Scientist: Which surface does this antibody Fv cover on its target, a YlxR family protein from Candidatus Fimimonas?

Target: MKNKIPQRMCVSCRNMFPKNQLVRLVATESGVKVDGTGKMSGRGVYLCKNRQCIQRAAKNKGFERAHGFAVTEQLQQELEKLIEK

Starting design: VH: EVQLQESGPSLVKPSQTLSLTCSVTGDSVTRRGWSWIRKFPGNKLEYMGYINPRGTTLYHPSLKSRISITRDTSKNQHYLQLSSVTTEDTATYYCANTFNWYWGEGTLVTVSA VL: DIVLTQSPATLSVTPGDSVSLSCRASQSVSSLLHWYQQKSHESPRLLIKYASELESGIPSRFSGSGSGTDFTLSINSVETEDFGMYFCQQNLDDLFTFGGGTKLEIK

The two are predicted to dock like this:
Amino acid sequence: MKNKIPQRMCVSCRNMFPKNQLVRLVATESGVKVDGTGKMSGRGVYLCKNRQCIQRAAKNKGFERAHGFAVTEQLQQELEKLIEK
Amino acid sequence: EVQLQESGPSLVKPSQTLSLTCSVTGDSVTRRGWSWIRKFPGNKLEYMGYINPRGTTLYHPSLKSRISITRDTSKNQHYLQLSSVTTEDTATYYCANTFNWYWGEGTLVTVSA
Amino acid sequence: DIVLTQSPATLSVTPGDSVSLSCRASQSVSSLLHWYQQKSHESPRLLIKYASELESGIPSRFSGSGSGTDFTLSINSVETEDFGMYFCQQNLDDLFTFGGGTKLEIK
Repeated sequence: MKNKIPQRMCVSCRNMFPKNQLVRLVATESGVKVDGTGKMSGRGVYLCKNRQCIQRAAKNKGFERAHGFAVTEQLQQELEKLIEK
Repeated sequence: EVQLQESGPSLVKPSQTLSLTCSVTGDSVTRRGWSWIRKFPGNKLEYMGYINPRGTTLYHPSLKSRISITRDTSKNQHYLQLSSVTTEDTATYYCANTFNWYWGEGTLVTVSA
Repeated sequence: DIVLTQSPATLSVTPGDSVSLSCRASQSVSSLLHWYQQKSHESPRLLIKYASELESGIPSRFSGSGSGTDFTLSINSVETEDFGMYFCQQNLDDLFTFGGGTKLEIK
């Protein structure tokens, strides 16, 4: 069973998806970054690549408290560029 | 196609524990968050809480001392337990996915002596 | 809790009338507000998500508008199958809340 893509939870919709369908966000010393490689060190969360999940992550009152960082307007704009058309 | 079905007793006596089952077909209980909502006489809806795919729960603060939401992955079911019920807990109980896009049919639970 | 206040509590209309139902939030919910219909003896049915996105399979006579704190569900030319309860719901906060409902009835 080694070839199964690991499952991760989208922190916004709380559903499980194959990791390759999600974007990873990592808190770094220089701020929160999108982890395109999946290999950045640090505490990370996963998010669906759709507007609704990104919007909720940016606006949810408890998100920063739960995860230690915020989805800023700049980060939200960056994430929205990843939405597949 | 995801389908949700509530089951359990329709009559519960005050001070007892209300226990309901939600059976899920067409999806796995470990792939989604699952929630319970109830509708009181007079049509007021209350979100009771949820359980996420990792088993972490969140409960309505007014219910936190009395509510438990759990799951059994081998049966593909999740459960509601509400302890120390009173007649004010009489309601139609629904299970749903986390964002409430899919609802079960609902089950009326009456709390009376 | 984010309180959602729906008005009016009851609308009595004749089929063919056009109506608007209001939902007002106690604080901004951005566009994270959704509308459900519940007919007698049925489960709630999603009509509109994210303030204005019509759910698949819902007739185009239903529409939603608003953002922030003030939201409207509109039904253009009410049909007999539209009578029932209408609820708004927010999912900005992890503790989701519902409005008190508007009953749409024939008169």

Colleague: VH lies mainly against strands bearing Met9, Arg14, Asn15 and Met16. VL covers a helix bearing Gln52, Gln55, Arg56 and Lys59, plus the loop residue Asn60. Binder residues carry VH or VL, numbered sequentially along each chain, and all others are the target's. Every structure and binding outcome here is computed, not measured.

Scientist: Is VH Asn52Tyr/VL Leu92Thr predicted to gain affinity?

Colleague: No, predicted affinity falls sharply. In the starting design, VH Asn52 in CDR-H2 rests against Met9 and Arg14, while VL Leu92 in CDR-L3 touches Lys59 and hydrogen-bonds to Asn60 through its backbone. The variant has no reliable pose, so crowding by the tyrosine is only a guess.

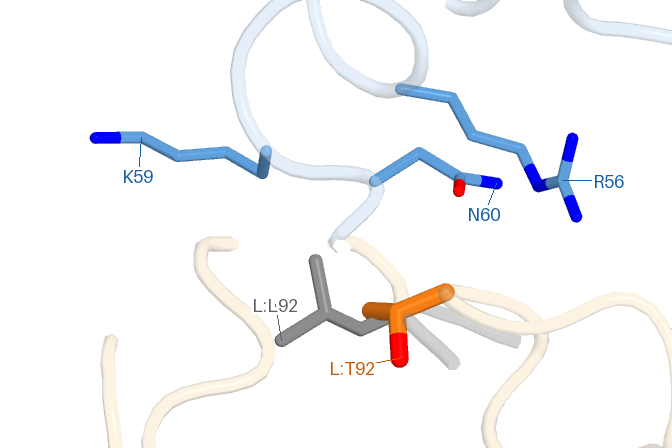
VL Leu92Thr near Arg56, Lys59 and Asn60, with the old side chain gray, the new one orange and target residues blue. These views use one predicted model apiece and draw its polar contacts as dashes; the discussion ignores those that don't recur across predictions.

Scientist: Does VH Arg31Leu/VL Asn91Arg show enhanced predicted affinity?

Colleague: No, it is predicted to be greatly diminished. VH Arg31 in CDR-H1 and VL Asn91 in CDR-L3 use their backbones to bond with Met16 and Arg56, respectively. An arginine beside Arg56 could be repelled, but the variant's placement is too uncertain to tell.

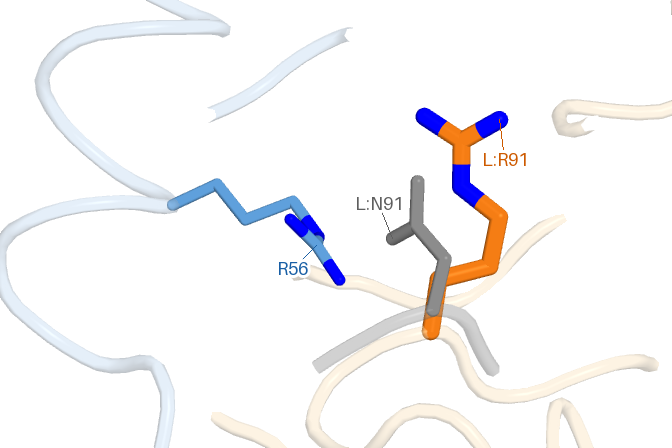
VL Asn91Arg near Arg56, with the variant laid onto the earlier design's pose.

Scientist: Would VH Phe99Ser/VL Ser30Val strengthen the modelled grip?

Colleague: Yes, it is predicted to, and this becomes the working design. VH Phe99 in CDR-H3 lies against Cys13 and Arg56, whereas serine makes no lasting contact here. In CDR-L1, valine turns a glancing contact into packing on Lys59, whose long carbon chain may suit it. VL Leu92 gains a backbone bond to Arg56, and VL Ser31 loses its bond to Gln55. Neither change can be credited alone.

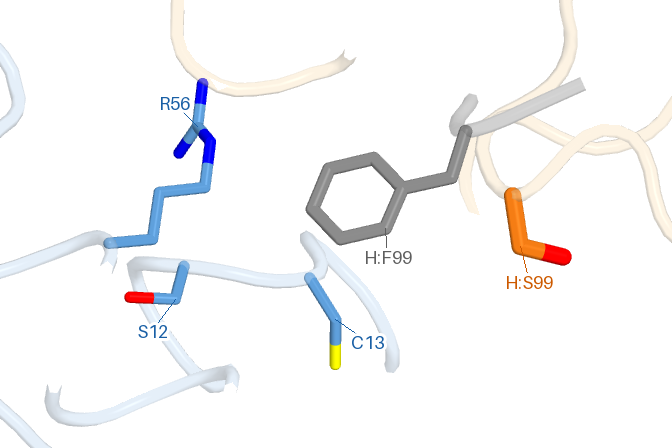
VH Phe99Ser near Ser12, Cys13 and Arg56.

Scientist: Is VH Pro53Val/VL Glu53His expected to bind worse?

Colleague: Yes, far worse by prediction. VH Pro53 nestles among Met9, Arg14, Asn15 and Met16, and VL Glu53 in CDR-L2 hydrogen-bonds to Gln52. Proline's rigid ring may help shape CDR-H2, but without a dependable pose the cause stays open.

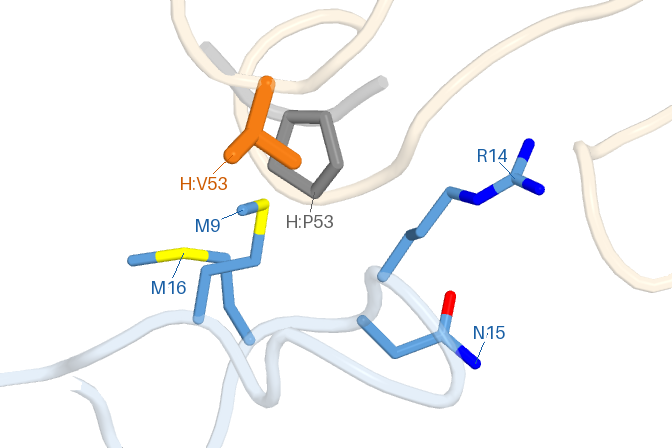
VH Pro53Val near Met9, Arg14, Asn15 and Met16.

Scientist: Is VL Tyr50Asn/VL Asp93Val predicted to bind less well than the working design?

Colleague: Yes, it is predicted to bind much less well. VL Tyr50 in CDR-L2 leans on Gln52, which asparagine only grazes. VL position 93 is marginal with either residue, though valine removes a negative charge near a positive surface. Some packing appears elsewhere, but VL Val30 leaves Lys59, and VL Leu92 loses its backbone bonds to Arg56 and Asn60.

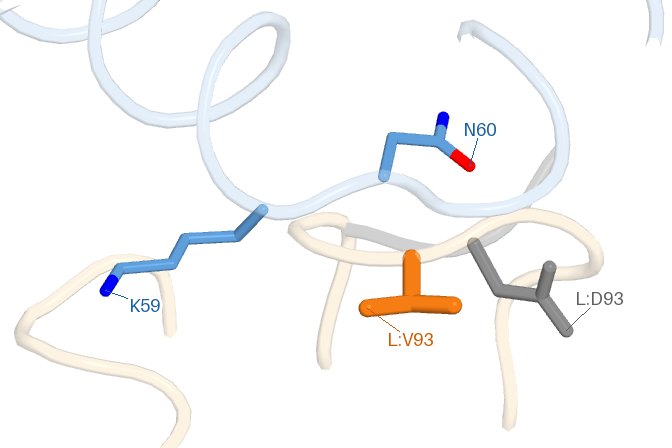
VL Asp93Val near Lys59 and Asn60.

Scientist: Does VH Tyr50Arg raise predicted affinity?

Colleague: No, predicted affinity drops steeply. This CDR-H2 tyrosine hydrogen-bonds to Arg14 in the working design, whereas arginine puts a positive charge close to Arg56. Despite new contacts elsewhere, the salt bridge from VL Asp94 to Arg14 disappears, as does VH Pro53's contact with Met9. Repulsion probably unsettles this basic patch.

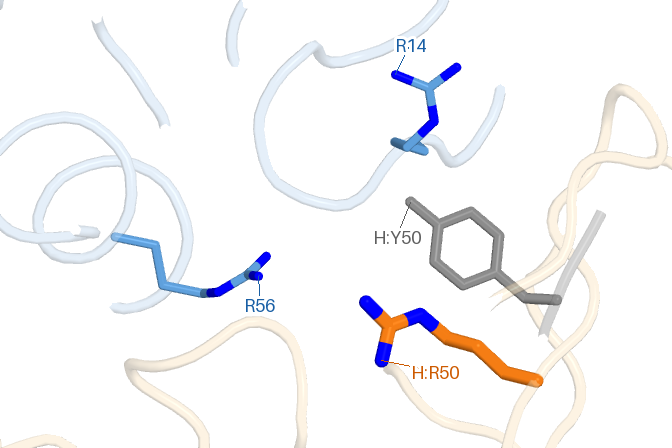
VH Tyr50Arg near Arg14 and Arg56.

Scientist: Is affinity predicted to be enhanced with VL Asp93Tyr/VL Phe96Ile?

Colleague: No, it is predicted to drop a long way, and no trustworthy pose emerges. Both original CDR-L3 residues merely brush Arg56, and VL Asp93 also skims Asn60. Such light contacts don't explain the loss, though the aspartate's charge or the loop's shape may matter.

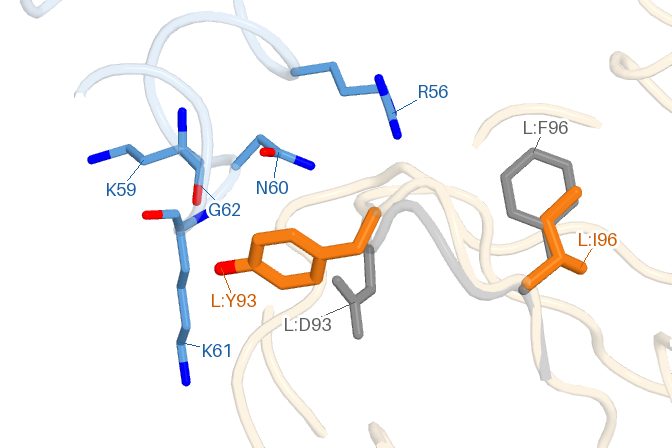
VL Asp93Tyr/VL Phe96Ile near Arg56, Lys59, Asn60, Lys61 and Gly62, with the variant laid onto the earlier design's pose.

Scientist: Would VH Arg31Tyr tighten the modelled grip?

Colleague: No, predicted binding stays roughly where it was, so arginine remains. Tyrosine keeps the backbone-to-backbone bond with Met16 and adds packing on that residue, to no clear benefit. The backbone seems to do the work here.

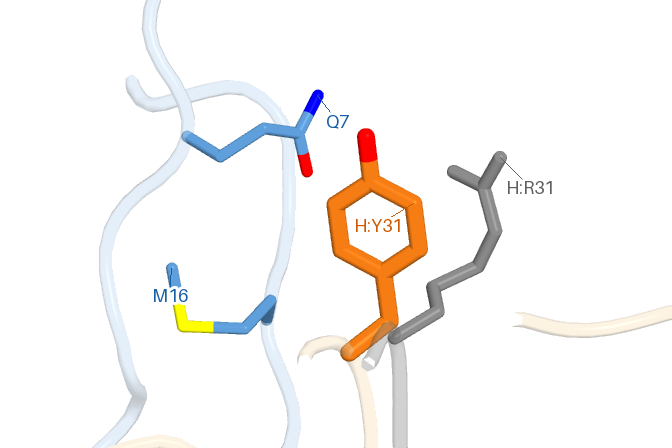
VH Arg31Tyr near Gln7 and Met16.

Scientist: Is VL Tyr50Thr/VL Leu92Ile expected to bind worse?

Colleague: Yes, worse by prediction. Threonine only skims Arg51, Gln52 and Gln55, where tyrosine sat against Gln52. Isoleucine keeps the Lys59 contact and Asn60 bond, but loses leucine's packing and backbone bond with Arg56. Either loss could loosen the modelled hold on the helix.

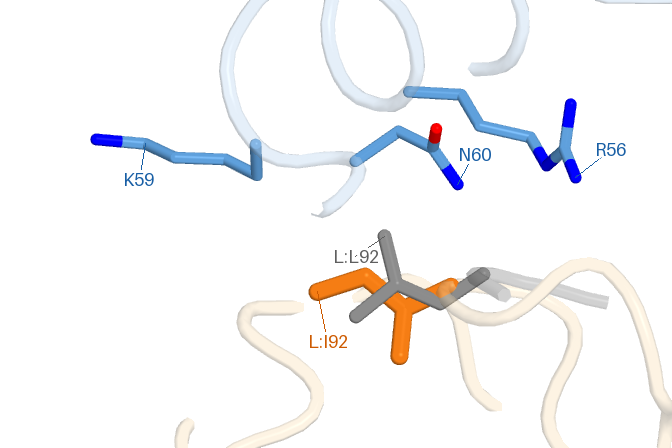
VL Leu92Ile near Arg56, Lys59 and Asn60.

Scientist: Is VH Arg54Tyr expected to bind less well?

Colleague: No, it is expected to bind better, and it joins the working design. Arginine at this CDR-H2 position contacts only Met9. Tyrosine packs against both Met9 and Met16 and hydrogen-bonds to the Met9 backbone. Aromatic rings pair well with methionine, which plausibly explains the gain from this single change.

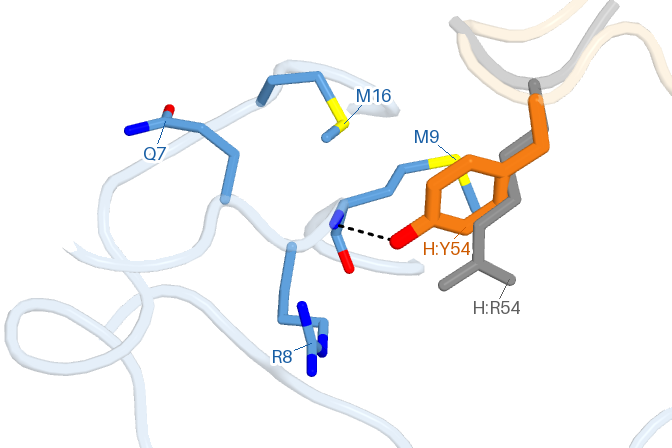
VH Arg54Tyr near Gln7, Arg8, Met9 and Met16.

Scientist: Is there a predicted gain from VH Tyr54Gly/VL Val30Ser?

Colleague: No, a large predicted loss. Glycine gives up the tyrosine's bond and both methionine contacts, while serine trades packing on Lys59 for a hydrogen bond to Gln55. The missing ring is a likely contributor, although the two effects can't be separated.

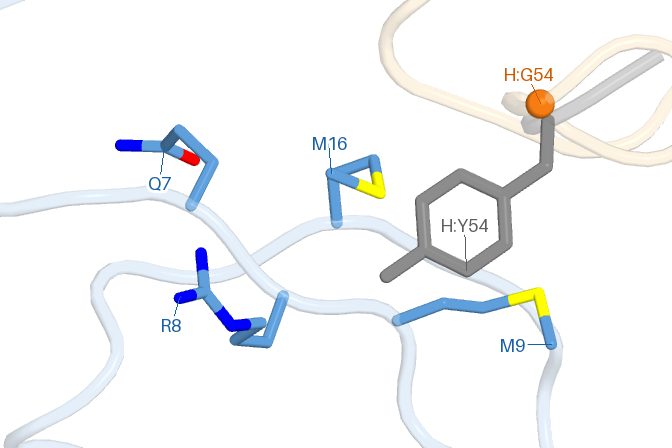
VH Tyr54Gly near Gln7, Arg8, Met9 and Met16.

Scientist: Does VH Thr56Gly enhance computed affinity over the working design?

Colleague: No, modelled affinity is comparable, and threonine stays. Neither residue at this CDR-H2 position keeps contact with the target. VL Leu92 picks up packing on Arg56 without apparent benefit.

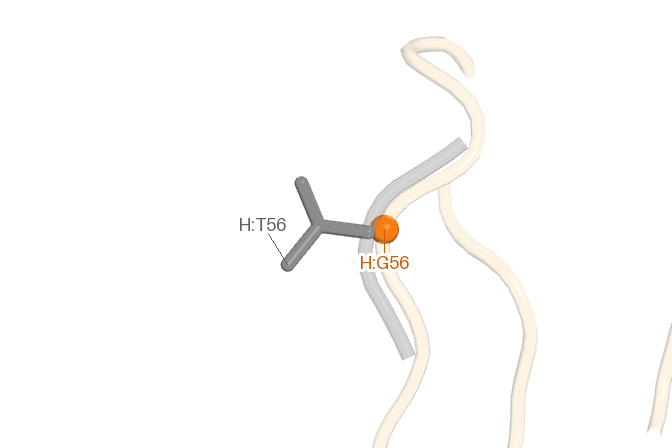
VH Thr56Gly, with no target residue close enough to be drawn.

Scientist: Would VL Tyr50Ser/VL Leu92Arg be expected to give a firmer hold?

Colleague: No, the predicted grip weakens. Serine hydrogen-bonds to Gln52 in place of the ring's packing. Arginine keeps the Asn60 bond and replaces packing on Lys59 with a bond to its backbone, while the two backbones also bond at Lys61. The extra bonds may not repay the lost packing, especially with another positive charge near lysines.

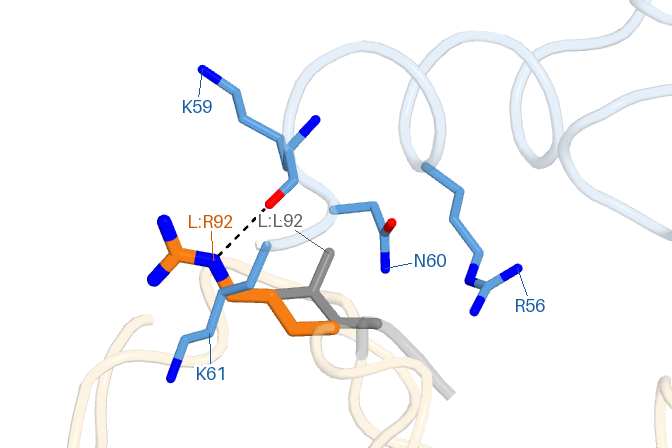
VL Leu92Arg near Arg56, Lys59, Asn60 and Lys61.

Scientist: Is VH Gly33Ala/VL Phe96Val predicted to bind worse?

Colleague: No, it is predicted to bind better, and both changes are carried forward. In CDR-H1, alanine keeps glycine's backbone bond with Arg14 and adds packing against it. Valine gives up phenylalanine's faint contacts with Arg14 and Arg56. VH Arg32 gains a hydrogen bond to Asn15, and VL Leu92 packs on Arg56. The methyl may fill a small gap, but the credit belongs to the pair.

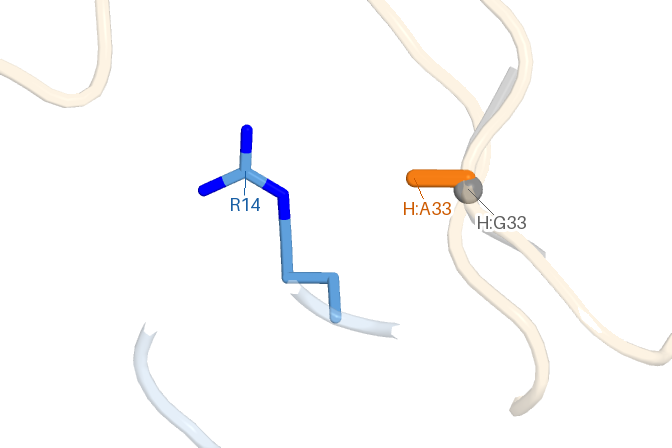
VH Gly33Ala near Arg14.

Scientist: Would one anticipate poorer predicted binding from VH Arg32Asp/VH Tyr54Asp?

Colleague: Yes, predicted binding is far poorer. VH Asp32 loses the Asn15 bond and hardly reaches the target, and VH Asp54 abandons both methionines. VH Ser99, which in the working design touches Cys13 and bonds to its backbone, shifts to Asn15, and VH Asn100 loses its own Asn15 bond. Negative charge seems a poor substitute for these specific contacts.

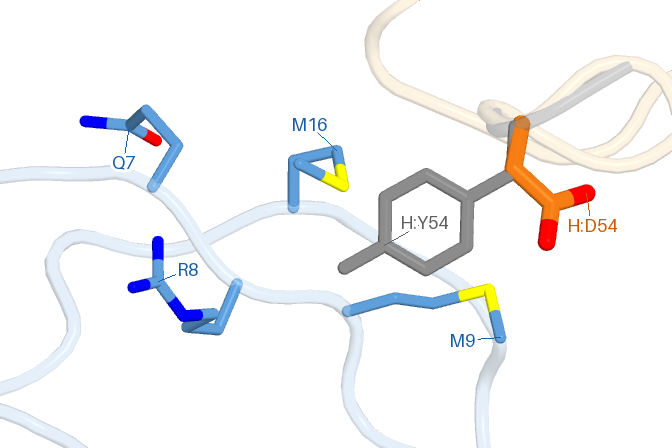
VH Tyr54Asp near Gln7, Arg8, Met9 and Met16.

Scientist: Which design comes out best overall?

Colleague: The one carrying VH Gly33Ala/VH Arg54Tyr/VH Phe99Ser/VL Ser30Val/VL Phe96Val. It is predicted to bind far better than the start, with a confidently modelled interface.

Final design: VH: EVQLQESGPSLVKPSQTLSLTCSVTGDSVTRRAWSWIRKFPGNKLEYMGYINPYGTTLYHPSLKSRISITRDTSKNQHYLQLSSVTTEDTATYYCANTSNWYWGEGTLVTVSA VL: DIVLTQSPATLSVTPGDSVSLSCRASQSVVSLLHWYQQKSHESPRLLIKYASELESGIPSRFSGSGSGTDFTLSINSVETEDFGMYFCQQNLDDLVTFGGGTKLEIK

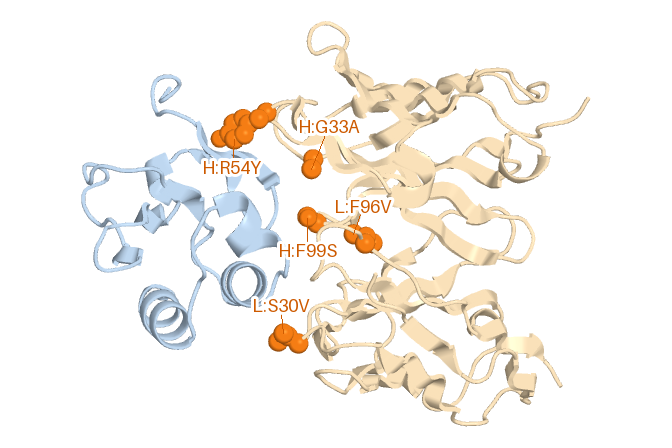
The whole final complex, with the target pale blue, the binder pale orange and side chains that differ from the start as orange spheres.

Scientist: So what does this target want from a binder?

Colleague: Along the strands, the predictions favor tyrosine at VH 54 against Met9 and Met16, the one gain traced to a single change. They also favor small residues at VH 33 and VH 99 and valines at VL 30 and VL 96, though only as parts of pairs. The backbones of VH 31 and VH 33 bond to Met16 and Arg14, with VH Arg32 and VH Asn100 holding Asn15, and VH Asn52 and VH Pro53 covering Met9.

Around the basic patch, they favor neutral VH Tyr50 on Arg14 and acidic VL Asp94 bridging Arg14 and Arg56. On the helix, the best design keeps VL Tyr50 and VL Glu53 at Gln52, VL Asn91 at Arg56, and nonpolar VL Leu92 across Arg56 and Lys59.

They argue against positive charge at VH 50 and, less certainly because those changes come paired, against stripping the ring from VH 54 or VL 50, or replacing VL Leu92 or VL Asp93.